# Fitting an antibody to a DUF5666 domain

How does an antibody grip a surface that mixes opposite charges with greasy side chains? This site on a bacterial DUF5666 domain-containing protein presents a loop arginine, several acids, and aromatic and aliphatic patches. Covering them costs contact with water, which the binder must repay with suitable partners.

Target: MKRLQGVITFKDIGRGTWEFLSKDGQRYEIVGGDESLYQDGQQVTIRGNILKDAMSAGNIGPIFEVQSIED

Starting antibody Fv: VH: EVQLVESGGGLVKPGGSLKLSCAASGFTFSRYDMSWVRQTPEKRLEWVATIRAYLGRTYYPDSVKGRFTISRDNAKNSLYLQMSSLRSEDTAMYYCAREYSPARIYYGMQYWGQGTSVTVSS VL: EIVLTQSPALMAASPGEKVTITCSVSLSIYTRYFFWYQQKSETSPKPWIYGASKLASGVPVRFSGSGSGTSYSLTISSMEAEDAATYYCQQSQTYPMTFGGGTKLEIK

The two are predicted to dock like this:
Amino acid sequence: MKRLQGVITFKDIGRGTWEFLSKDGQRYEIVGGDESLYQDGQQVTIRGNILKDAMSAGNIGPIFEVQSIED
Amino acid sequence: EVQLVESGGGLVKPGGSLKLSCAASGFTFSRYDMSWVRQTPEKRLEWVATIRAYLGRTYYPDSVKGRFTISRDNAKNSLYLQMSSLRSEDTAMYYCAREYSPARIYYGMQYWGQGTSVTVSS
Amino acid sequence: EIVLTQSPALMAASPGEKVTITCSVSLSIYTRYFFWYQQKSETSPKPWIYGASKLASGVPVRFSGSGSGTSYSLTISSMEAEDAATYYCQQSQTYPMTFGGGTKLEIK
């Protein structure tokens, strides 16, 4: 279980893609988690795992599956 | 158990209007992207509209854009398709479909209703 | 618009035969956006294979899916009478979402 801090941004690419820019500079496509997570510009801390066998159509980076949101 | 039940189909003349409904049960409706897919008399499957669970964004193919409107009422667990300026090529079986959401890993049609028939004829 | 071309449009197979149905995609897509559906007469389509290779709930293990990019296939290792149906491929990567024209599989 990996913990990331950063910012969520909506990208109008493909089916509509949610990017997470981590504080360490790595970009992810995010999936899963609660619906409240998906707000453009939201700063959050998330916990989850990188999906090893999936690729982002938006060419953002690895896909990160969110399990929980820290407040 | 997931259930999707379409209604509101019928016979209409070209240029007419019709509103389809889909009653959903067995899942948290507000969390899922929903779509309409139609099957023509020639058995071709055609995507018709999608409404996202979050932000309510809607998407249409050019063939129906401006004529069809997808909407949802999360309080009533209901999906709608308002069709106007109907043409003979809109004749089809119309299916309500639930997409793979909230996971967003896969975007296919996970559950399909039984369909409601629309015939556009003089 | 991404066009999916299925082959063959119609085929028949005897019980026990291996069956392969193909779907050609006009632009390369990722496997997570590729799907197969089964439809029997007088019923709605059912999810069959998702993410190009993963079996939907209840699908017999004699079915498999494979492919990537522009070329995908559905395989039945040993045909059974209940497998007679029409199979549709679908891409969901880019709007408009599109389906193949279908492959009608009959039992001999």
């Amino acid at each position: 279980m990996k913990r990331l801090q950063g910012v969520i941004t909506f990208k109008d690419i493909g089916r509509g893609t949610w990017e997470f820019l981590s504080k360490d500079g790595q970009r992810y496509e995010i999936v899963g988690g609660d619906e409240s997570l998906y707000q453009d510009g939201q700063q959050v801390t998330i916990r989850g795992n990188i999906l090893k066998d999936a690729m982002s159509a938006g060419n953002i980076g690895p896909i990160f599956e969110v399990q929980s949101i820290e407040d | 158990e997931v259930q999707l039940v379409e209604s509101g189909g019928g016979l209409v003349k070209p240029g007419g209007s019709l509103k389809l409904s889909c009653a959903a049960s067995g899942f948290t409706f507000s969390r899922y992207d929903m779509s309409w897919v139609r099957q023509t008399p020639e058995k071709r499957l055609e995507w018709v509209a999608t409404i996202r669970a979050y932000l309510g964004r809607t998407y249409y193919p050019d063939s129906v854009k401006g004529r069809f409107t997808i909407s949802r009422d999360n309080a009533k667990n209901s999906l709608y398709l308002q069709m106007s300026s109907l043409r003979s090529e809109d004749t089809a079986m119309y299916y309500c479909a639930r997409e793979y959401s909230p996971a967003r890993i896969y975007y296919g049609m996970q559950y399909w209703g039984q369909g409601t028939s629309v015939t556009v004829s003089s | 618009e991404i066009v999916l071309t299925q082959s063959p449009a119609l085929m028949a197979a005897s019980p026990g035969e291996k069956v392969t149905i193909t779907c050609s995609v006009s632009l390369s897509i990722y496997t997570r956006y590729f799907f197969w559906y089964q439809q029997k007469s007088e019923t709605s389509p059912k999810p069959w294979i998702y993410g190009a290779s993963k079996l939907a709930s209840g699908v017999p293990v004699r079915f498999s899916g494979s492919g990537s990019g522009t070329s995908y296939s559905l395989t039945i290792s040993s045909m059974e009478a209940e497998d007679a149906a029409t199979y549709y491929c679908q891409q969901s990567q880019t709007y408009p979402m599109t389906f193949g024209g279908g492959t009608k599989l009959e039992i001999k």

Numbering is sequential along each chain. Binder residues are marked VH or VL, and all others belong to the target. Every structure and outcome here is computed, with no binding measured.

## CDR-H2 and the light-chain contacts

VH R31 lies against E35, VH R52 hydrogen-bonds to the R15 backbone, and VL Y95 both packs and hydrogen-bonds with R15. What would you expect from R to F at VH position 31, R to P at VH position 52 and Y to G at VL position 95?

Prediction: a decline in binding, with no reliable pose. Lost hydrogen bonds may contribute, but no single substitution can be blamed.

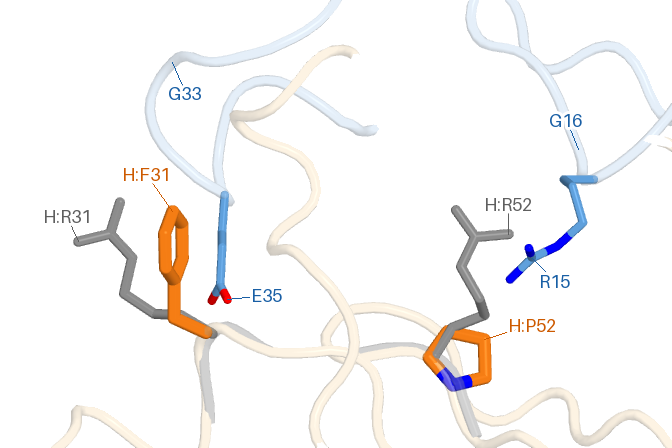
VH R31F and R52P overlaid near R15 and E35, with old side chains gray, new ones orange and target residues blue. Only one of the repeated predictions is pictured each time, with dashes for its possible hydrogen bonds; the discussion ignores those that don't recur across predictions.

VH L55 has no consistent target contact. Is L to N at position 55 stronger, weaker or neutral?

Prediction: neutral. The asparagine only grazes F10, so little seems at stake. The starting design stays.

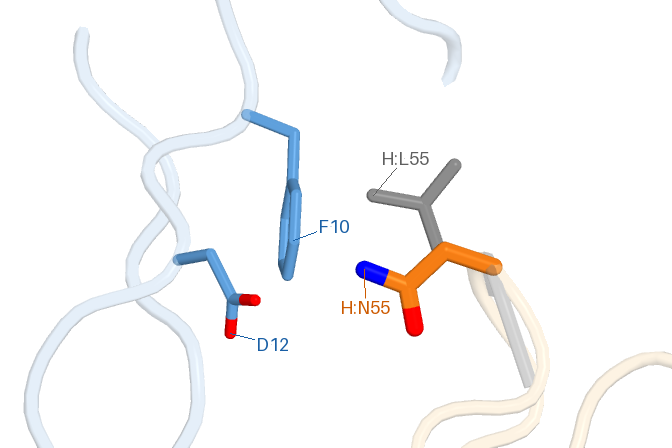
VH L55N near F10 and D12.

VL R32 forms a salt bridge with E29, hydrogen-bonds to the M55 backbone and rests on I63. How does R to W at position 32 change engagement?

Prediction: it weakens, and the pose becomes uncertain. Tryptophan offers bulk but no charge, probably leaving E29 without its partner.

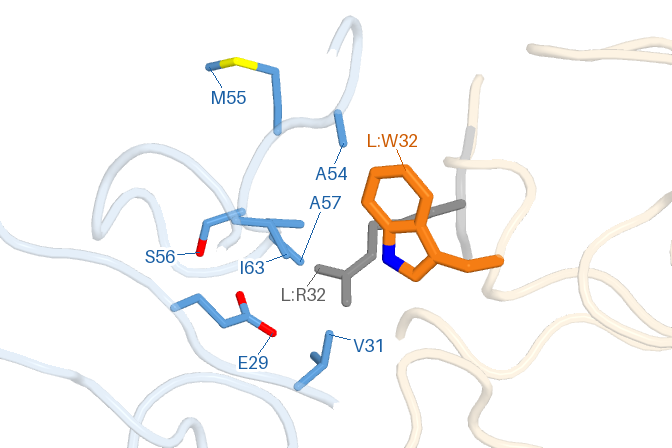
VL R32W near E29, M55 and I63.

Is Y to G at VL position 95, on its own, worth keeping at the R15 contact?

Prediction: no, binding declines and no dependable pose emerges. Glycine supplies neither a ring to lie against arginine nor a side-chain hydrogen bond.

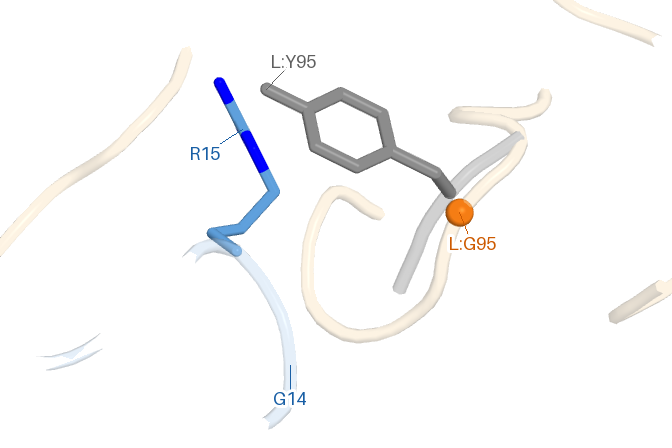
VL Y95G overlaid near G14 and R15.

## CDR-L1 and the surrounding loops

VL Y30 covers M55, S56 and A57. Is binding impaired by Y to N at position 30?

Prediction: no, it is preserved. Asparagine hydrogen-bonds to the M55 backbone, perhaps offsetting the lost packing, which includes VL Q93 against A57. The substitution is not carried forward.

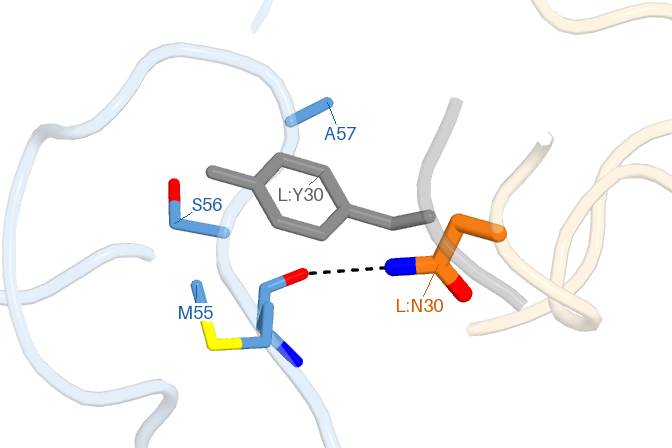
VL Y30N near M55, S56 and A57.

VL Y30 and VL R32 both touch M55. Do Y to M at position 30 and R to L at position 32 make a stronger partner than the best design so far?

Prediction: no, a weaker one, without a settled pose. Since position 30 tolerates asparagine, the lost salt bridge to E29 is the likelier cause.

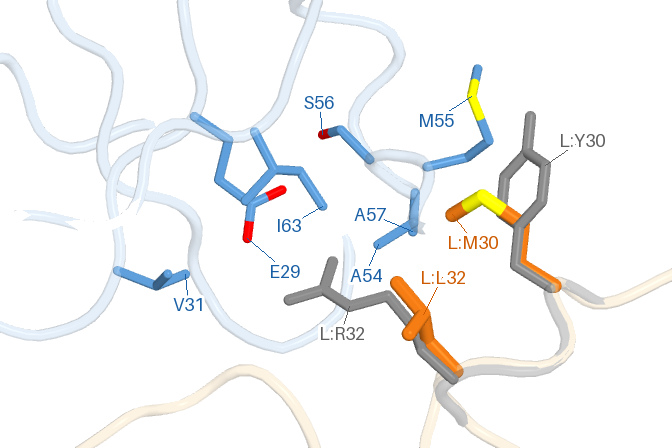
VL Y30M and R32L overlaid near E29, M55 and A57.

VH R57 pairs with D12 and touches F10, VH A103 makes a backbone hydrogen bond with G32, and VL R32 pairs with E29. What follows from R to S at VH position 57, A to F at VH position 103 and R to Y at VL position 32?

Prediction: binding declines and the pose is unresolved. Lost charge pairing could explain this, as could crowding by phenylalanine.

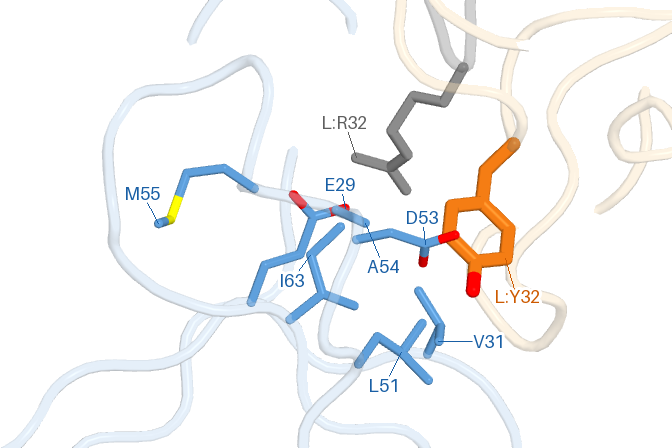
VL R32Y near E29, M55 and I63.

VH R57 faces D12, while VH Y107 leans on R15. Are R to D at position 57 and Y to M at position 107 together stronger, weaker or neutral?

Prediction: neutral, despite placing an acid beside D12. Methionine still packs on R15, and VH L55 gains contact with F10, possibly compensating. Neither substitution is kept.

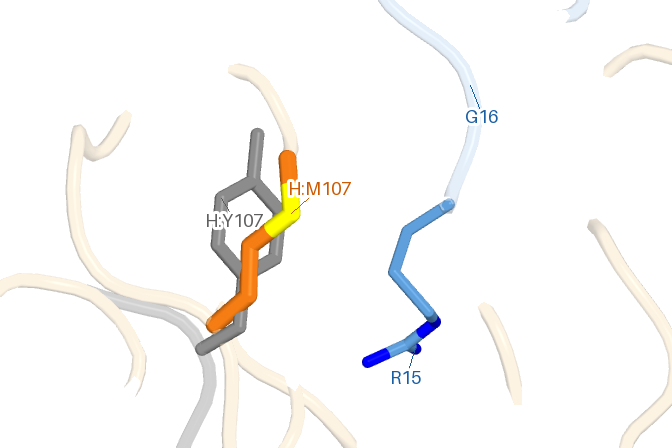
VH Y107M near R15 and G16.

VH Y54 packs against W18, VH Y107 against R15, and VL R32 bridges to E29. How do Y to R at VH position 54, Y to I at VH position 107 and R to D at VL position 32 affect engagement?

Prediction: it weakens greatly, leaving no trustworthy pose. Aspartate would repel E29, though the other substitutions may contribute.

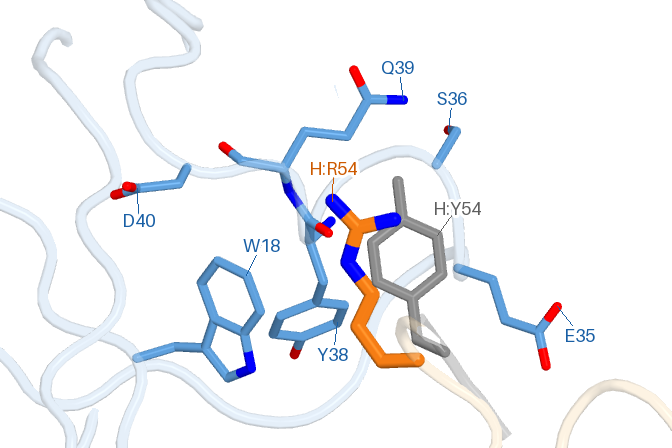
VH Y54R overlaid near W18, Y38 and D40.

VL Y30 covers the M55 loop, while VL Y95 and the VL S92 backbone hydrogen-bond to R15. Are Y to F at position 30, S to L at position 92 and Y to W at position 95 worth adopting?

Prediction: not especially; binding barely changes. Phenylalanine keeps M55, and leucine retains the backbone bond while packing on R15. Tryptophan lies against R15 and hydrogen-bonds to the G14 backbone, apparently standing in for tyrosine. Elsewhere, VH R104 gains W18, but VH I105 loses V31 and VH Y107 loses R15. The starting design remains.

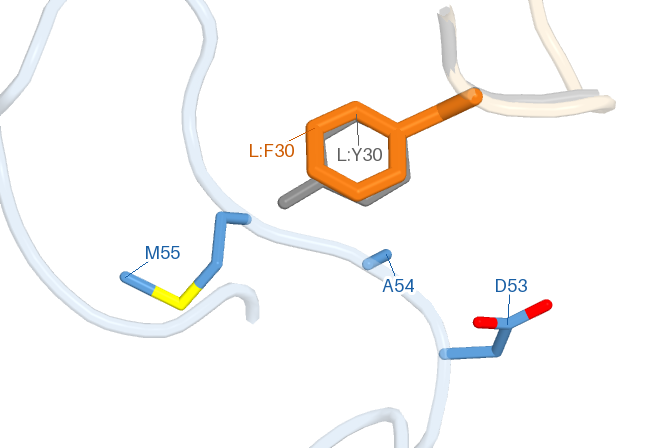
VL Y30F overlaid near A54 and M55.

Does R to T at VL position 32, the partner of E29 and M55, impair binding?

Prediction: yes, and the pose is uncertain. Small, polar threonine and bulky tryptophan both fall short, suggesting that arginine's charge and reach matter.

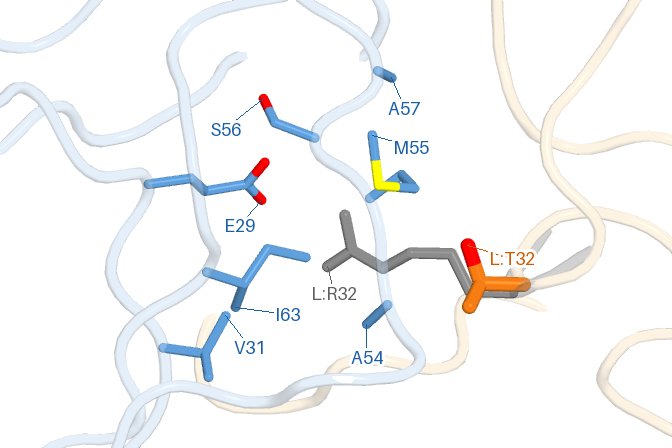
VL R32T near E29, M55 and I63.

## Around R15 and E35

VH Y54 touches W18, while VH Y107 and VL M97 flank R15. Do Y to Q at VH position 54, Y to K at VH position 107 and M to L at VL position 97 give a stronger partner?

Prediction: yes, and this becomes the best design so far. Glutamine spans F10 and W18. Lysine and leucine both pack on R15, with a backbone hydrogen bond at the lysine. VH R31 adds packing on S36, and VH A103 on G32 and Y38, although VH R52 loses its R15 bond and light-chain contacts with I63 and A57 disappear. The interface seems to resettle, and the credit cannot be divided.

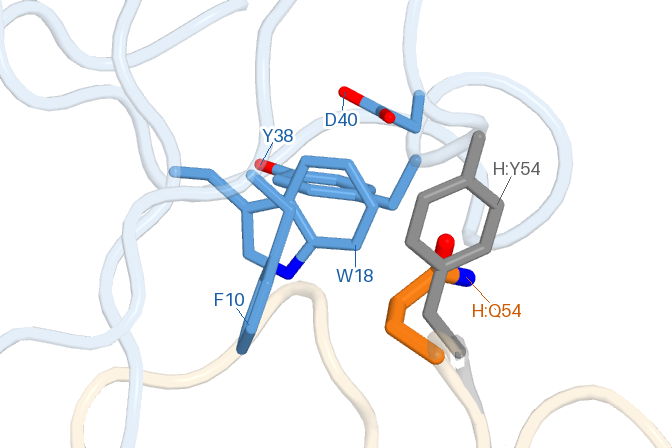
VH Y54Q overlaid near F10 and W18.

VL Y95 still packs and hydrogen-bonds with R15. What would you anticipate from Y to L at position 95?

Prediction: a steep decline in binding. Leucine packs on R15 without the hydrogen bond, and the salt bridge between VH R31 and E35 also goes. Greasy contact alone appears insufficient.

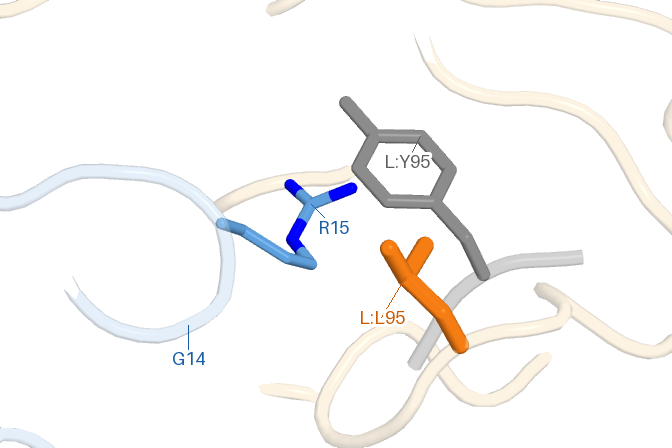
VL Y95L near G14 and R15.

VH T28 brushes E35, VH Y32 packs and hydrogen-bonds with it, and VL Y95 holds R15. Are T to A at VH position 28, Y to D at VH position 32 and Y to A at VL position 95 stronger, weaker or neutral?

Prediction: much weaker, with no reliable pose. Alanine removes the ring beside R15, and aspartate may repel E35.

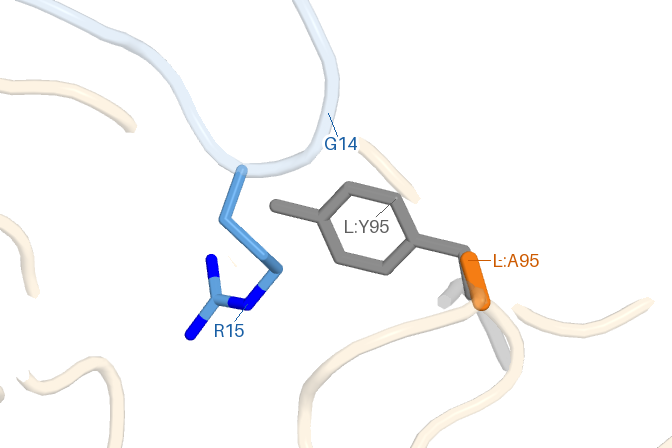
VL Y95A overlaid near G14 and R15.

## CDR-H3 and its neighbors

Neither VH R104 nor VL I29 steadily touches the target in the best design so far. How do R to S at VH position 104 and I to V at VL position 29 change engagement?

Prediction: it strengthens, and both are kept. Serine only skims V31, valine makes no steady contact, and VH K107 loses its backbone bond to R15. The contacts do not explain the gain.

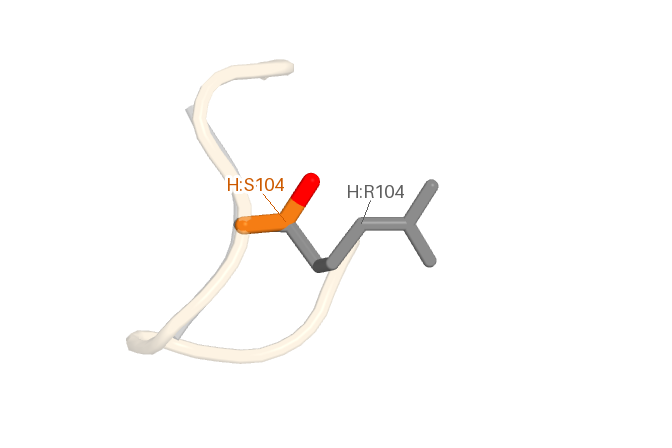
Close-up of VH R104S.

VH Y32 hydrogen-bonds to E35, VH E99 forms a salt bridge with R15, and VH G108 grazes R15. Are Y to L at position 32, E to L at position 99 and G to R at position 108 worth keeping?

Prediction: no, binding falls sharply and the pose is unresolved. Removing R15's acidic partner while adding positive charge nearby is a plausible cause, as is losing the E35 bond.

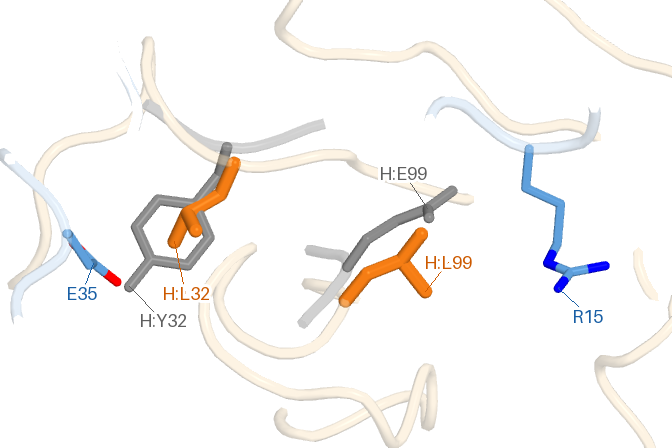
VH Y32L and E99L near R15 and E35.

VH Q54 contacts F10 and W18, and VH K107 contacts R15. Do Q to Y at position 54 and K to R at position 107 impair binding?

Prediction: yes. Tyrosine keeps F10 and trades W18 for packing and a hydrogen bond with D40, while arginine still packs on R15. Losing W18 may matter, but neither substitution is isolated.

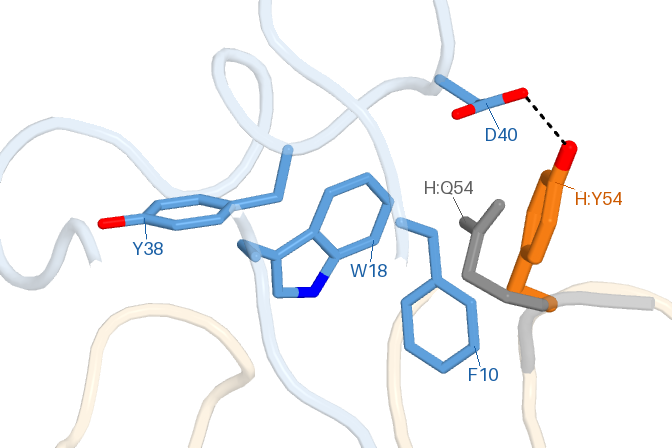
VH Q54Y near F10, W18 and D40.

VH I105 rests on V31. Does I to L at position 105 make a stronger partner than the best design so far?

Prediction: yes, and it is kept. Leucine retains V31 and also reaches A54. Branching farther from the backbone probably fits this nonpolar patch better.

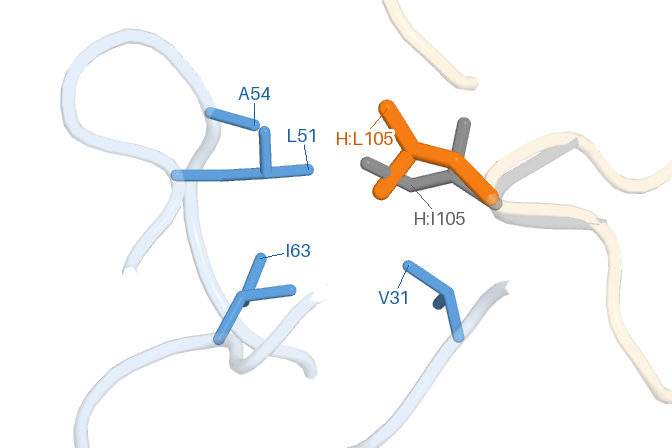
VH I105L near V31, L51 and A54.

## What this target wants

The best design overall carries VH Q54, S104, L105 and K107 with VL V29 and L97. It has a confidently modelled interface and is predicted to bind far better than the start.

Final design: VH: EVQLVESGGGLVKPGGSLKLSCAASGFTFSRYDMSWVRQTPEKRLEWVATIRAQLGRTYYPDSVKGRFTISRDNAKNSLYLQMSSLRSEDTAMYYCAREYSPASLYKGMQYWGQGTSVTVSS VL: EIVLTQSPALMAASPGEKVTITCSVSLSVYTRYFFWYQQKSETSPKPWIYGASKLASGVPVRFSGSGSGTSYSLTISSMEAEDAATYYCQQSQTYPLTFGGGTKLEIK

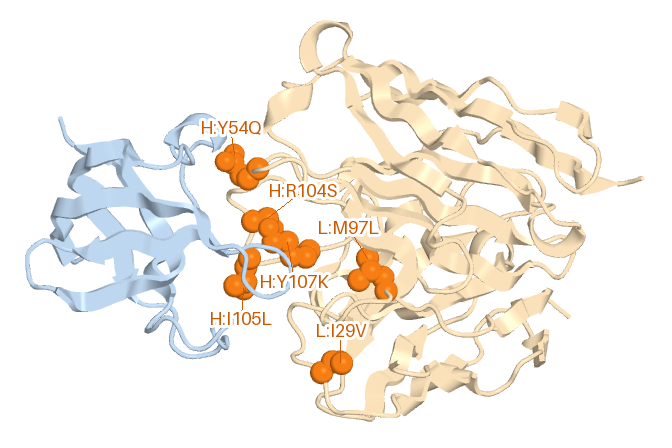
The final complex, with target pale blue, binder pale orange and substituted side chains as orange spheres.

The predictions favor surrounding R15 with an acid at VH 99, a backbone hydrogen bond from VL 92, packing from VH K107 and VL L97, and a hydrogen-bonding aromatic at VL 95. They favor arginine at VL 32 for E29 and the M55 backbone, and leucine at VH 105 for V31 and A54.

In the final model, VH R31 and Y32 hold E35, VH Q54 covers F10 and W18, and the VH A103 backbone bonds to G32. VH R52, R57 and Y59 meet D12, though position 57 appears negotiable, as do VH 55 and VL 30.

The predictions argue against replacing VL R32 or putting small or aliphatic residues at VL 95. They also caution against stripping the polar partners from R15 and E35, although the VH evidence comes only from combined substitutions.